# Mutations in a nanobody modelled against a DUF2004 domain-containing protein

The target is a DUF2004 domain-containing protein from unclassified Bacteroidota, and the sequence shown may be one domain of it.

Target sequence: MEIKVKNGIDNLLFGASRELVEKTLGKFDKEYFDDDGNILYQYNKLKLTLTFYKDEGFKLAYIQCSSNEITLFGEKIIGKDLEGVFKLLEEKEISDFEYEDYDSFETYTNEDNWLVLNIEYGEVNEIEIGVIINDDDEYEWKV

Starting nanobody (VHH, 113 residues): EVQLVESGGGVVQPGGSLRLSCVASRIIKGLELVAWYRQTPGNQRDWLATIAPPSYKFYADSVKGRFTVSRDNAKNTVYLQMNSLRPEDTALYYCRDYSRGYWGQGTLVTVSS

A model of the two together, with the target as the first chain:
Amino acid sequence: MEIKVKNGIDNLLFGASRELVEKTLGKFDKEYFDDDGNILYQYNKLKLTLTFYKDEGFKLAYIQCSSNEITLFGEKIIGKDLEGVFKLLEEKEISDFEYEDYDSFETYTNEDNWLVLNIEYGEVNEIEIGVIINDDDEYEWKV
Amino acid sequence: EVQLVESGGGVVQPGGSLRLSCVASRIIKGLELVAWYRQTPGNQRDWLATIAPPSYKFYADSVKGRFTVSRDNAKNTVYLQMNSLRPEDTALYYCRDYSRGYWGQGTLVTVSS
Repeated sequence: MEIKVKNGIDNLLFGASRELVEKTLGKFDKEYFDDDGNILYQYNKLKLTLTFYKDEGFKLAYIQCSSNEITLFGEKIIGKDLEGVFKLLEEKEISDFEYEDYDSFETYTNEDNWLVLNIEYGEVNEIEIGVIINDDDEYEWKV
Repeated sequence: EVQLVESGGGVVQPGGSLRLSCVASRIIKGLELVAWYRQTPGNQRDWLATIAPPSYKFYADSVKGRFTVSRDNAKNTVYLQMNSLRPEDTALYYCRDYSRGYWGQGTLVTVSS
């Protein structure tokens, strides 16, 4: 299962309907709403959480995964040390991460690609990607 | 150029509440990663709270349980609700969109008996 920066995960693209996601991945293990009214699907075996934005007709807009089987540019990165992951990303011309320390965990965010690395004990423990917003203030849907 | 503008500051007694607003100078789709900070004279800005995609909210230990960050995308506004205010919460409060890197004038909160 491959994270595709700006695009989605495998053949599930940003903009996919909830119906297409269920056809592709099967029934979610949990469905819930966040404080903004977005719908979240949780797939426990895949360690995958998918968010469908309410204000965009519940299109797939955000992807979070902590599976040690997930790949980014063909490489497994969950559980890897941060410096090794940054070297990989630099080779793919992804750099300029913004660092945040939230007391008990840390994040590195690349805003151009909306790629977030969640860090615990010096290792990547979760990857997040989101649909990006272009210069016209529109989401760049891929479907 | 988009700028964030803070408002809602004022004078309140200890134990009181205030709601701060952070508004973009023009409508943009989603104030995506917005953080609140505060600063007292002669000190660095202290991080307080962040609202991040898809709907995550993070808080510094000093304000957990008293402060709540939220947003209203229709109004292009992020809020900081501050409850159970203490004199040590007296500061100039700022919001910042992570990608913009811009610090506005801030909004002053004074908590005094």

Residues are numbered sequentially along each chain, without an antibody numbering scheme. All structures and outcomes here come from computation, and none is measured experimentally.

The target site spans strands bearing Thr51, Tyr62, Gln64 and Trp114 and loops bearing Tyr102, Phe105 and Tyr139, with acidic residues such as Asp35, Asp36, Glu100 and Asp137 around them. The starting binder meets this surface with all three CDRs and a few framework residues. Each design mutates the running best, initially the starting sequence, and is compared with it.

## Design 1: p.Pro53Gly

Binder Pro53, in CDR2, rests against target Tyr62 and Trp114. The predicted call on p.Pro53Gly is that binding is far worse.

The variant cannot be placed on the target with confidence. Glycine removes a nonpolar ring and frees the backbone, which probably costs both aromatic packing and loop shape. The starting sequence remains the running best.

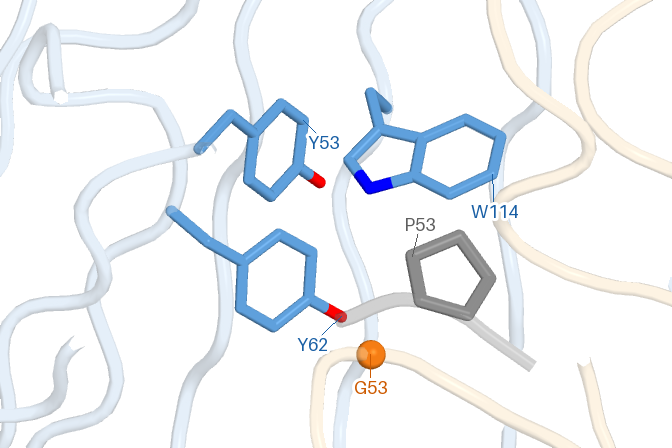
The p.Pro53Gly site with target Tyr53, Tyr62 and Trp114, showing the old side chain in gray, the new residue in orange and target residues in blue. Each close-up shows one of several predicted models, with close polar atoms joined by dashes; the discussion ignores those that don't recur across predictions.

## Design 2: p.Ser99Arg

Binder Ser99, in CDR3, only grazes target Glu111. In the model, p.Ser99Arg seems to help binding.

Arg99 lies against target Trp114 and Ile133 and hydrogen-bonds to the backbone of Val131. Its long aliphatic stem and polar tip plausibly reach a surface that serine cannot. Elsewhere, binder Glu32 engages target Tyr53, while binder Pro54 and Tyr56 lose packing against target Tyr62 and Gln64, respectively. This design becomes the running best.

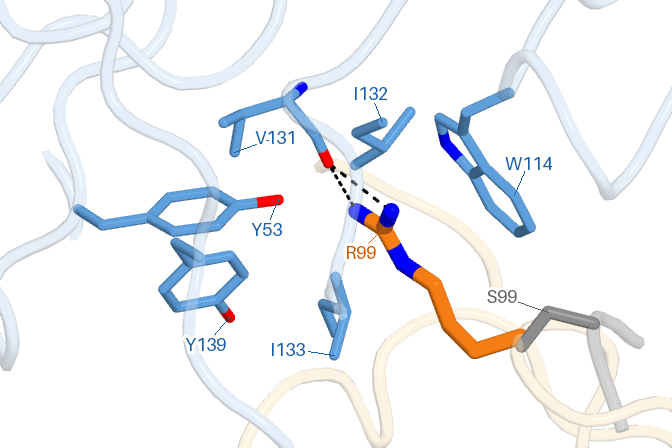
The p.Ser99Arg site, with the old binder laid onto the new pose, near target Trp114, Val131 and Ile133.

## Design 3: p.Phe58Tyr

Binder Phe58, in CDR2, sits against target Tyr102 and Phe105. It seems that p.Phe58Tyr, placed in the running best, is inconsequential for predicted binding.

Tyr58 keeps the same aromatic partners, and its hydroxyl gains no hydrogen bond to the target, so the ring appears to be what counts. Packing against target Asp137 passes from binder Lys29 to Ile28. The mutation is not retained.

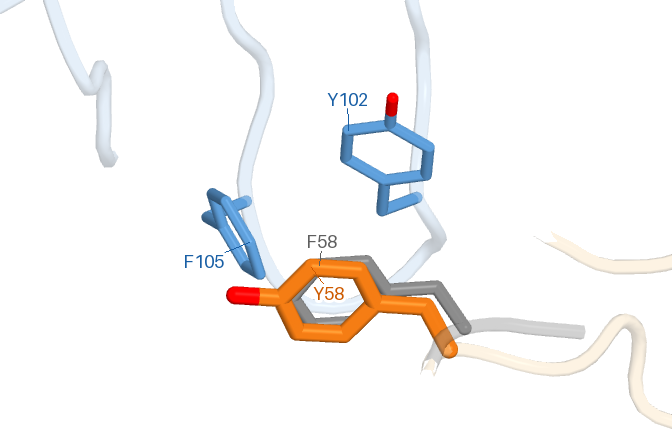
The p.Phe58Tyr site beside target Tyr102 and Phe105.

## Design 4: p.Pro53Ala and p.Arg99Lys

In the running best, binder Pro53 contacts target Tyr62, while binder Arg99 touches target Trp114 and Ile133 and bonds to the Val131 backbone. For this pair, the computed call is worse binding.

No reliable pose emerges. Alanine lacks the proline ring, and lysine keeps the charge of arginine without its flat guanidinium group. Either change could be responsible, and neither is carried forward.

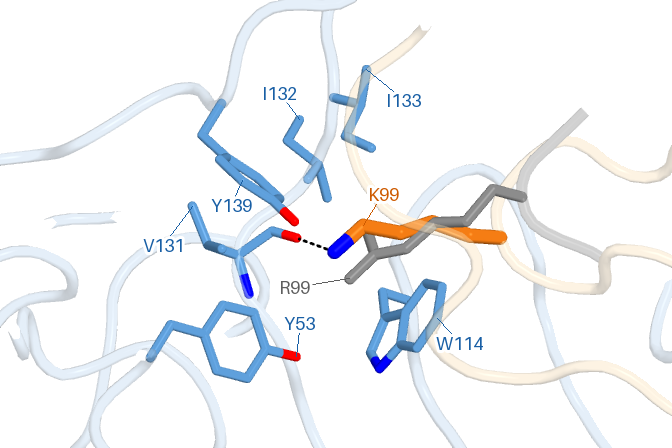
The p.Arg99Lys site near target Trp114, Val131 and Ile133.

## Design 5: p.Gly30Ile

Binder Gly30, in CDR1, makes a backbone hydrogen bond to target Tyr139. The p.Gly30Ile mutation appears to help predicted binding.

Ile30 nestles against target Ile133, Glu138 and Tyr139, and its backbone bonds to Asp137. Neighboring binder Lys29 leaves target Glu56 and Tyr139 for hydrogen bonds with Asp136 and Asp137 and a salt bridge with Glu138. Binder Arg26 loses its salt bridge to target Asp137. The branched side chain likely covers nonpolar surface that glycine leaves open. This design becomes the running best.

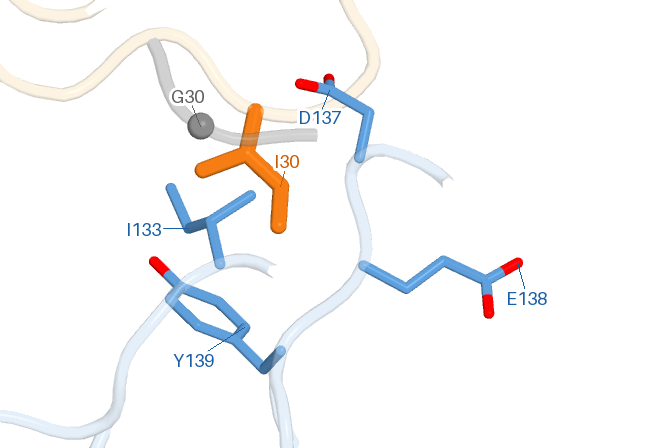
The p.Gly30Ile site, with the old binder laid onto the new pose, among target Ile133, Asp137, Glu138 and Tyr139.

## Design 6: p.Pro53Phe and p.Tyr56Arg

In CDR2, binder Pro53 lies against target Tyr62 and Trp114, and binder Tyr56 hydrogen-bonds to target Gln64 and Glu128. Placed together in the running best, these mutations seem strongly unfavorable to modelled binding.

Phe53 touches target Tyr53, Ala61, Tyr62 and Tyr139 but not Trp114. Arg56 forms a salt bridge with target Glu128 and gives up Gln64. Binder Lys29 and Ile30 lose target Glu138, although binder Tyr98 gains contact with target Glu100. The bulky phenylalanine may distort a loop suited to proline, but the two effects cannot be separated. Both mutations are discarded.

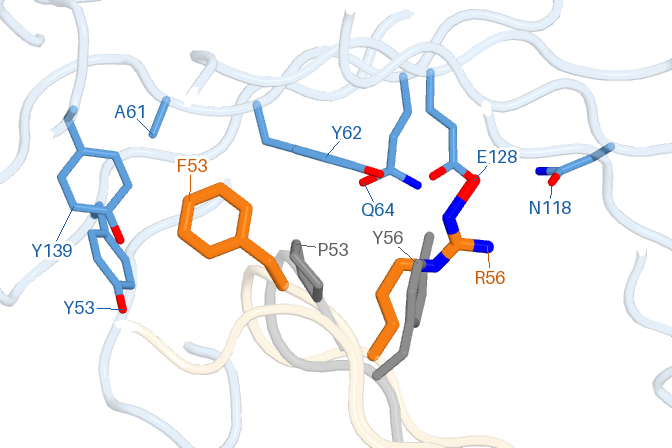
The p.Pro53Phe and p.Tyr56Arg sites with target Tyr53, Tyr62, Gln64, Glu128 and Tyr139.

## Design 7: p.Pro54Gly

Binder Pro54, in CDR2, fits against target Thr51 and Tyr62. The call on p.Pro54Gly is far worse predicted binding.

The model finds no dependable binding arrangement. The adjacent prolines probably hold CDR2 in a shape that fits the target strands, and glycine would relax that shape while removing the contacting ring. The running best is unchanged.

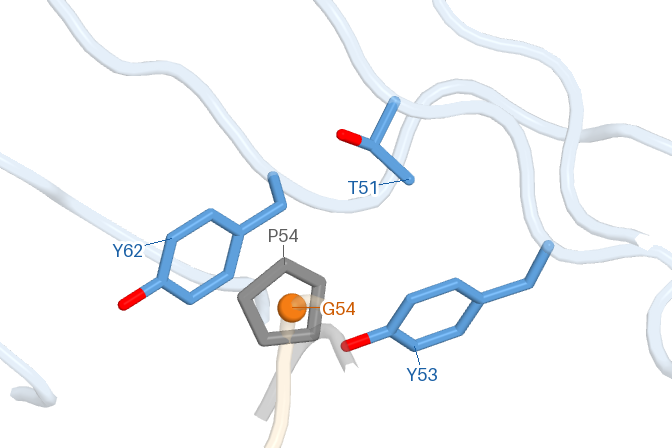
The p.Pro54Gly variant laid onto the earlier design's pose, with target Thr51, Tyr53 and Tyr62.

## Design 8: p.Glu32Phe and p.Ala52Arg

Binder Glu32, in CDR1, touches target Ile133 and hydrogen-bonds to Tyr139, whereas binder Ala52, in CDR2, has no consistent partner. Together, these mutations seem to help binding in the model.

Phe32 lies against target Trp114 and Ile133. Arg52 also meets Trp114, hydrogen-bonds to target Tyr62 and forms a salt bridge with Glu128. Binder Tyr56 regains packing against target Gln64 and binder Arg99 bonds to the target Asn134 backbone, while the backbone bond from binder Ile30 to target Asp137 disappears.

Covering the tryptophan and improving charge complementarity with an acidic target are both plausible contributions, and neither mutation can be credited alone. Both enter the running best.

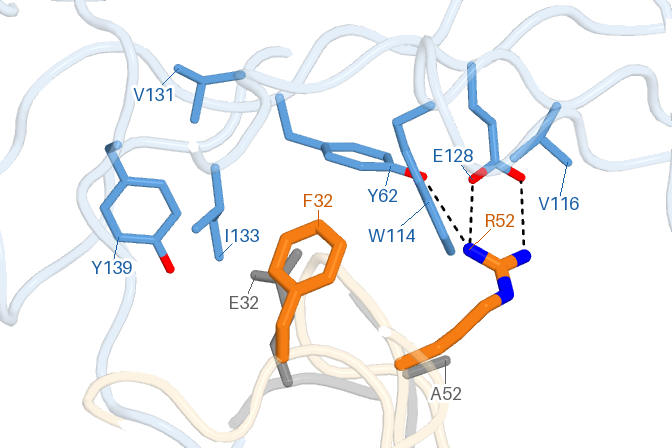
The p.Glu32Phe and p.Ala52Arg sites with target Tyr62, Trp114, Glu128 and Ile133.

## Design 9: p.Tyr98Lys

Binder Tyr98, in CDR3, now makes only marginal contact with target Glu111. It seems that p.Tyr98Lys, introduced into the running best, is favorable to predicted binding.

Lys98 forms a salt bridge with target Glu100. A flexible cation probably suits the cluster of target Glu98, Glu100 and Glu111 better than a loosely engaged aromatic ring. This design becomes the running best.

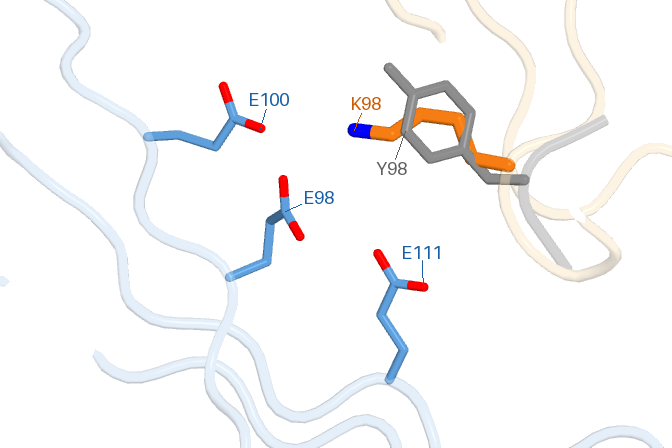
The p.Tyr98Lys site facing target Glu98, Glu100 and Glu111.

## Design 10: p.Pro54Gly

This mutation returns in the updated background, where binder Pro54 contacts target Thr51, Tyr53 and Tyr62. The computed call is far worse binding.

A pose is obtained this time, but Gly54 offers only a backbone hydrogen bond to target Tyr53. The contacts acquired since design 7 apparently do not compensate for the missing ring. Pro54 stays.

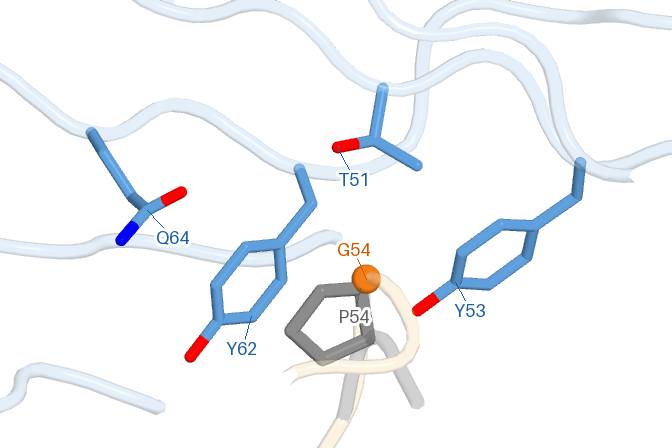
The p.Pro54Gly site with target Thr51, Tyr53, Tyr62 and Gln64.

## Design 11: p.Pro54Ile

The same binder proline, seated against target Thr51, Tyr53 and Tyr62, is replaced by isoleucine. According to the model, p.Pro54Ile seems to hurt binding greatly.

Ile54 keeps target Thr51 and Tyr62 and exchanges Tyr53 for Gln64, while binder Arg52 loses its hold on target Tyr62 and Trp114. Together with the glycine results, this suggests that the position needs the compact shape and constrained backbone of proline, beyond simple hydrophobicity. The mutation is dropped.

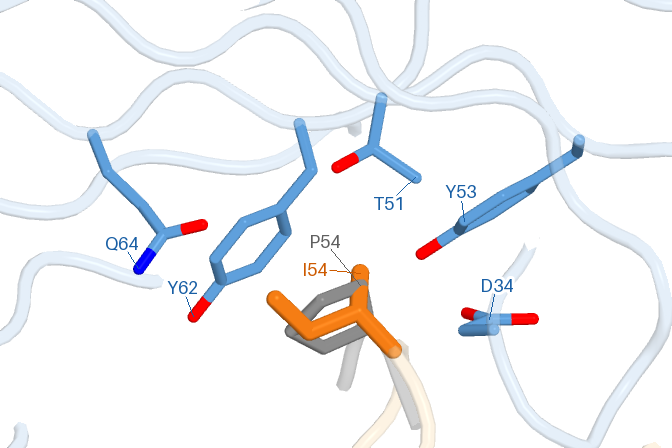
The p.Pro54Ile site with target Thr51, Tyr53, Tyr62 and Gln64.

## Design 12: p.Lys29Arg

Binder Lys29, in CDR1, hydrogen-bonds to the backbone of target Asp136, lies against Asp137 and bonds to it through its own backbone. In the running best, p.Lys29Arg seems inconsequential for computed binding.

Arg29 preserves the Asp137 interactions and loses the Asp136 bond, which therefore appears dispensable. Either long, basic side chain seems acceptable beside this acidic loop. Lys29 is kept.

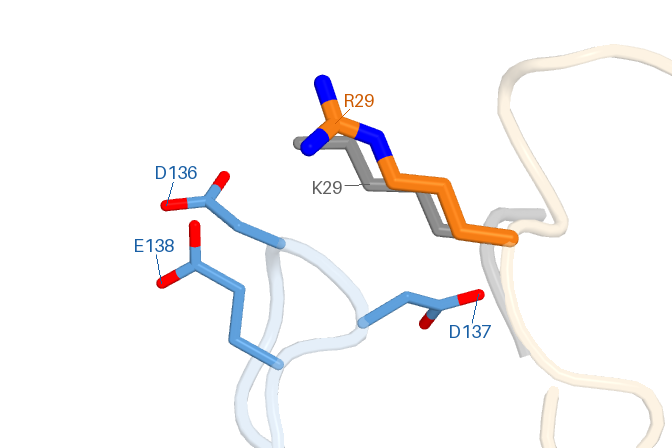
The p.Lys29Arg site beside target Asp136, Asp137 and Glu138.

## Design 13: p.Phe32Leu and p.Phe58Tyr

Binder Phe32 contacts target Trp114 and Ile133, and binder Phe58 contacts target Tyr102 and Phe105. The predicted call on the pair is worse binding.

Leu32 reaches Ile133 but not Trp114, whereas Tyr58 retains its aromatic partners. Binder Ile30 recovers its backbone bond to target Asp137. Because p.Phe58Tyr makes no predicted difference in design 3, leucine is the likelier cause, although the background differs. Neither mutation is retained.

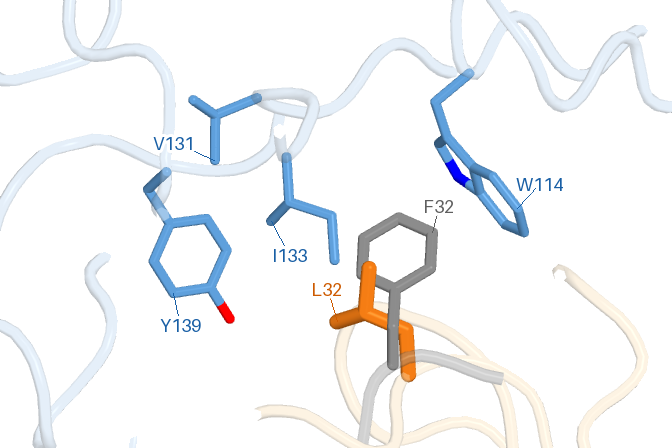
The p.Phe32Leu site with target Trp114, Val131, Ile133 and Tyr139.

## Design 14: p.Phe32Leu

Here binder Phe32, which rests against target Trp114 and Ile133, is the only residue changed. On its own, p.Phe32Leu appears to hurt predicted binding.

Leu32 again touches only Ile133, and binder Arg52 also loses contact with Trp114. Leucine is thus sufficient for a decline, probably because it lacks the reach and flat face needed to cover the tryptophan. Phe32 stays.

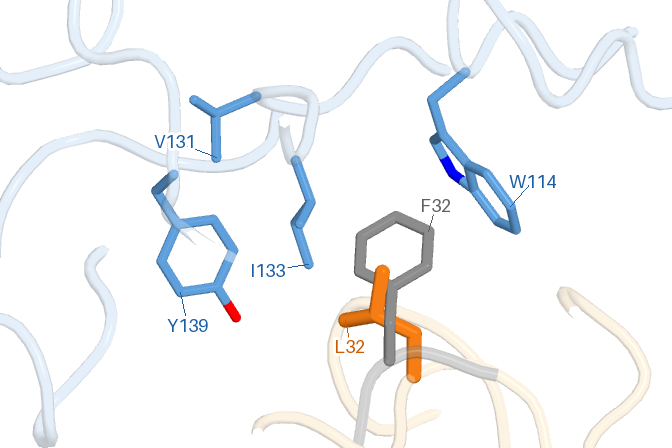
The single p.Phe32Leu mutation near target Trp114 and Ile133.

## Design 15: p.Thr50Ile

Binder Thr50, in CDR2, has no persistent target contact in the running best. It seems that p.Thr50Ile is inconsequential for modelled binding.

Ile50 just brushes target Tyr102, and the backbone of binder Pro53 gains a hydrogen bond to target Tyr62. The added nonpolar surface probably lies too far from the target to matter. The mutation is not carried forward.

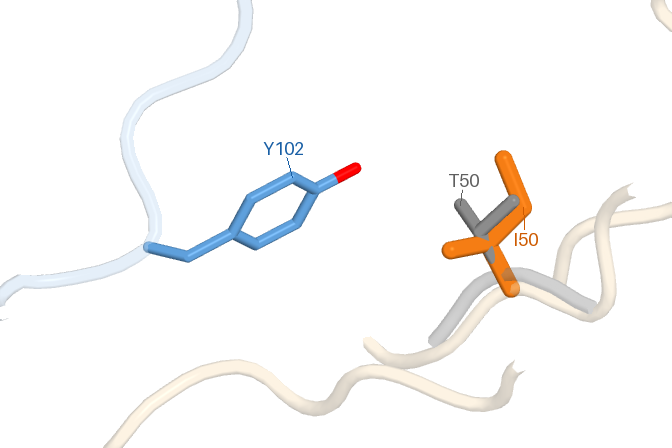
The p.Thr50Ile site near target Tyr102.

## The resulting binder

The overall best is design 9, carrying p.Gly30Ile, p.Glu32Phe, p.Ala52Arg, p.Tyr98Lys and p.Ser99Arg. Its interface is modelled with confidence, and it is predicted to bind far better than the starting nanobody.

Final sequence: EVQLVESGGGVVQPGGSLRLSCVASRIIKILFLVAWYRQTPGNQRDWLATIRPPSYKFYADSVKGRFTVSRDNAKNTVYLQMNSLRPEDTALYYCRDKRRGYWGQGTLVTVSS

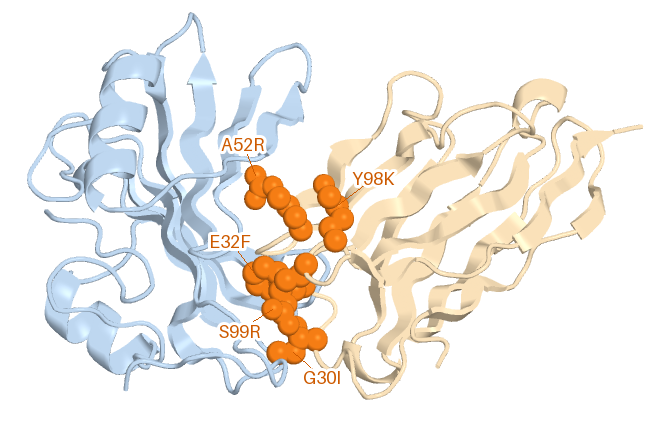
The whole final complex, with the target in pale blue, the binder in pale orange and side chains that differ from the start as orange spheres.

## What the predictions favor at this site

The predictions favor a rigid CDR2, with binder Pro53 against target Tyr62 and Trp114 and binder Pro54 against target Thr51, Tyr53 and Tyr62. They also favor nonpolar coverage of target Trp114, Ile133 and Tyr139, supplied by a branched side chain at binder position 30 and an aromatic ring at 32. Either phenylalanine or tyrosine serves at binder position 58, facing target Tyr102 and Phe105.

Around this core, the models favor long, basic side chains that reach target acids. Binder Lys98 pairs with target Glu100, and binder Arg99 ends up against target Ile133 with a salt bridge to Asp137. Binder Arg52 pairs with target Glu128, although its benefit is seen only together with Phe32. Binder position 29 accepts lysine or arginine, and isoleucine at 50 adds nothing evident.

The changes to avoid are replacing either CDR2 proline and shrinking Phe32 to leucine. New contacts alone are a poor guide, since designs that gain a salt bridge or nonpolar packing while giving up one of these prolines are still predicted to bind far worse.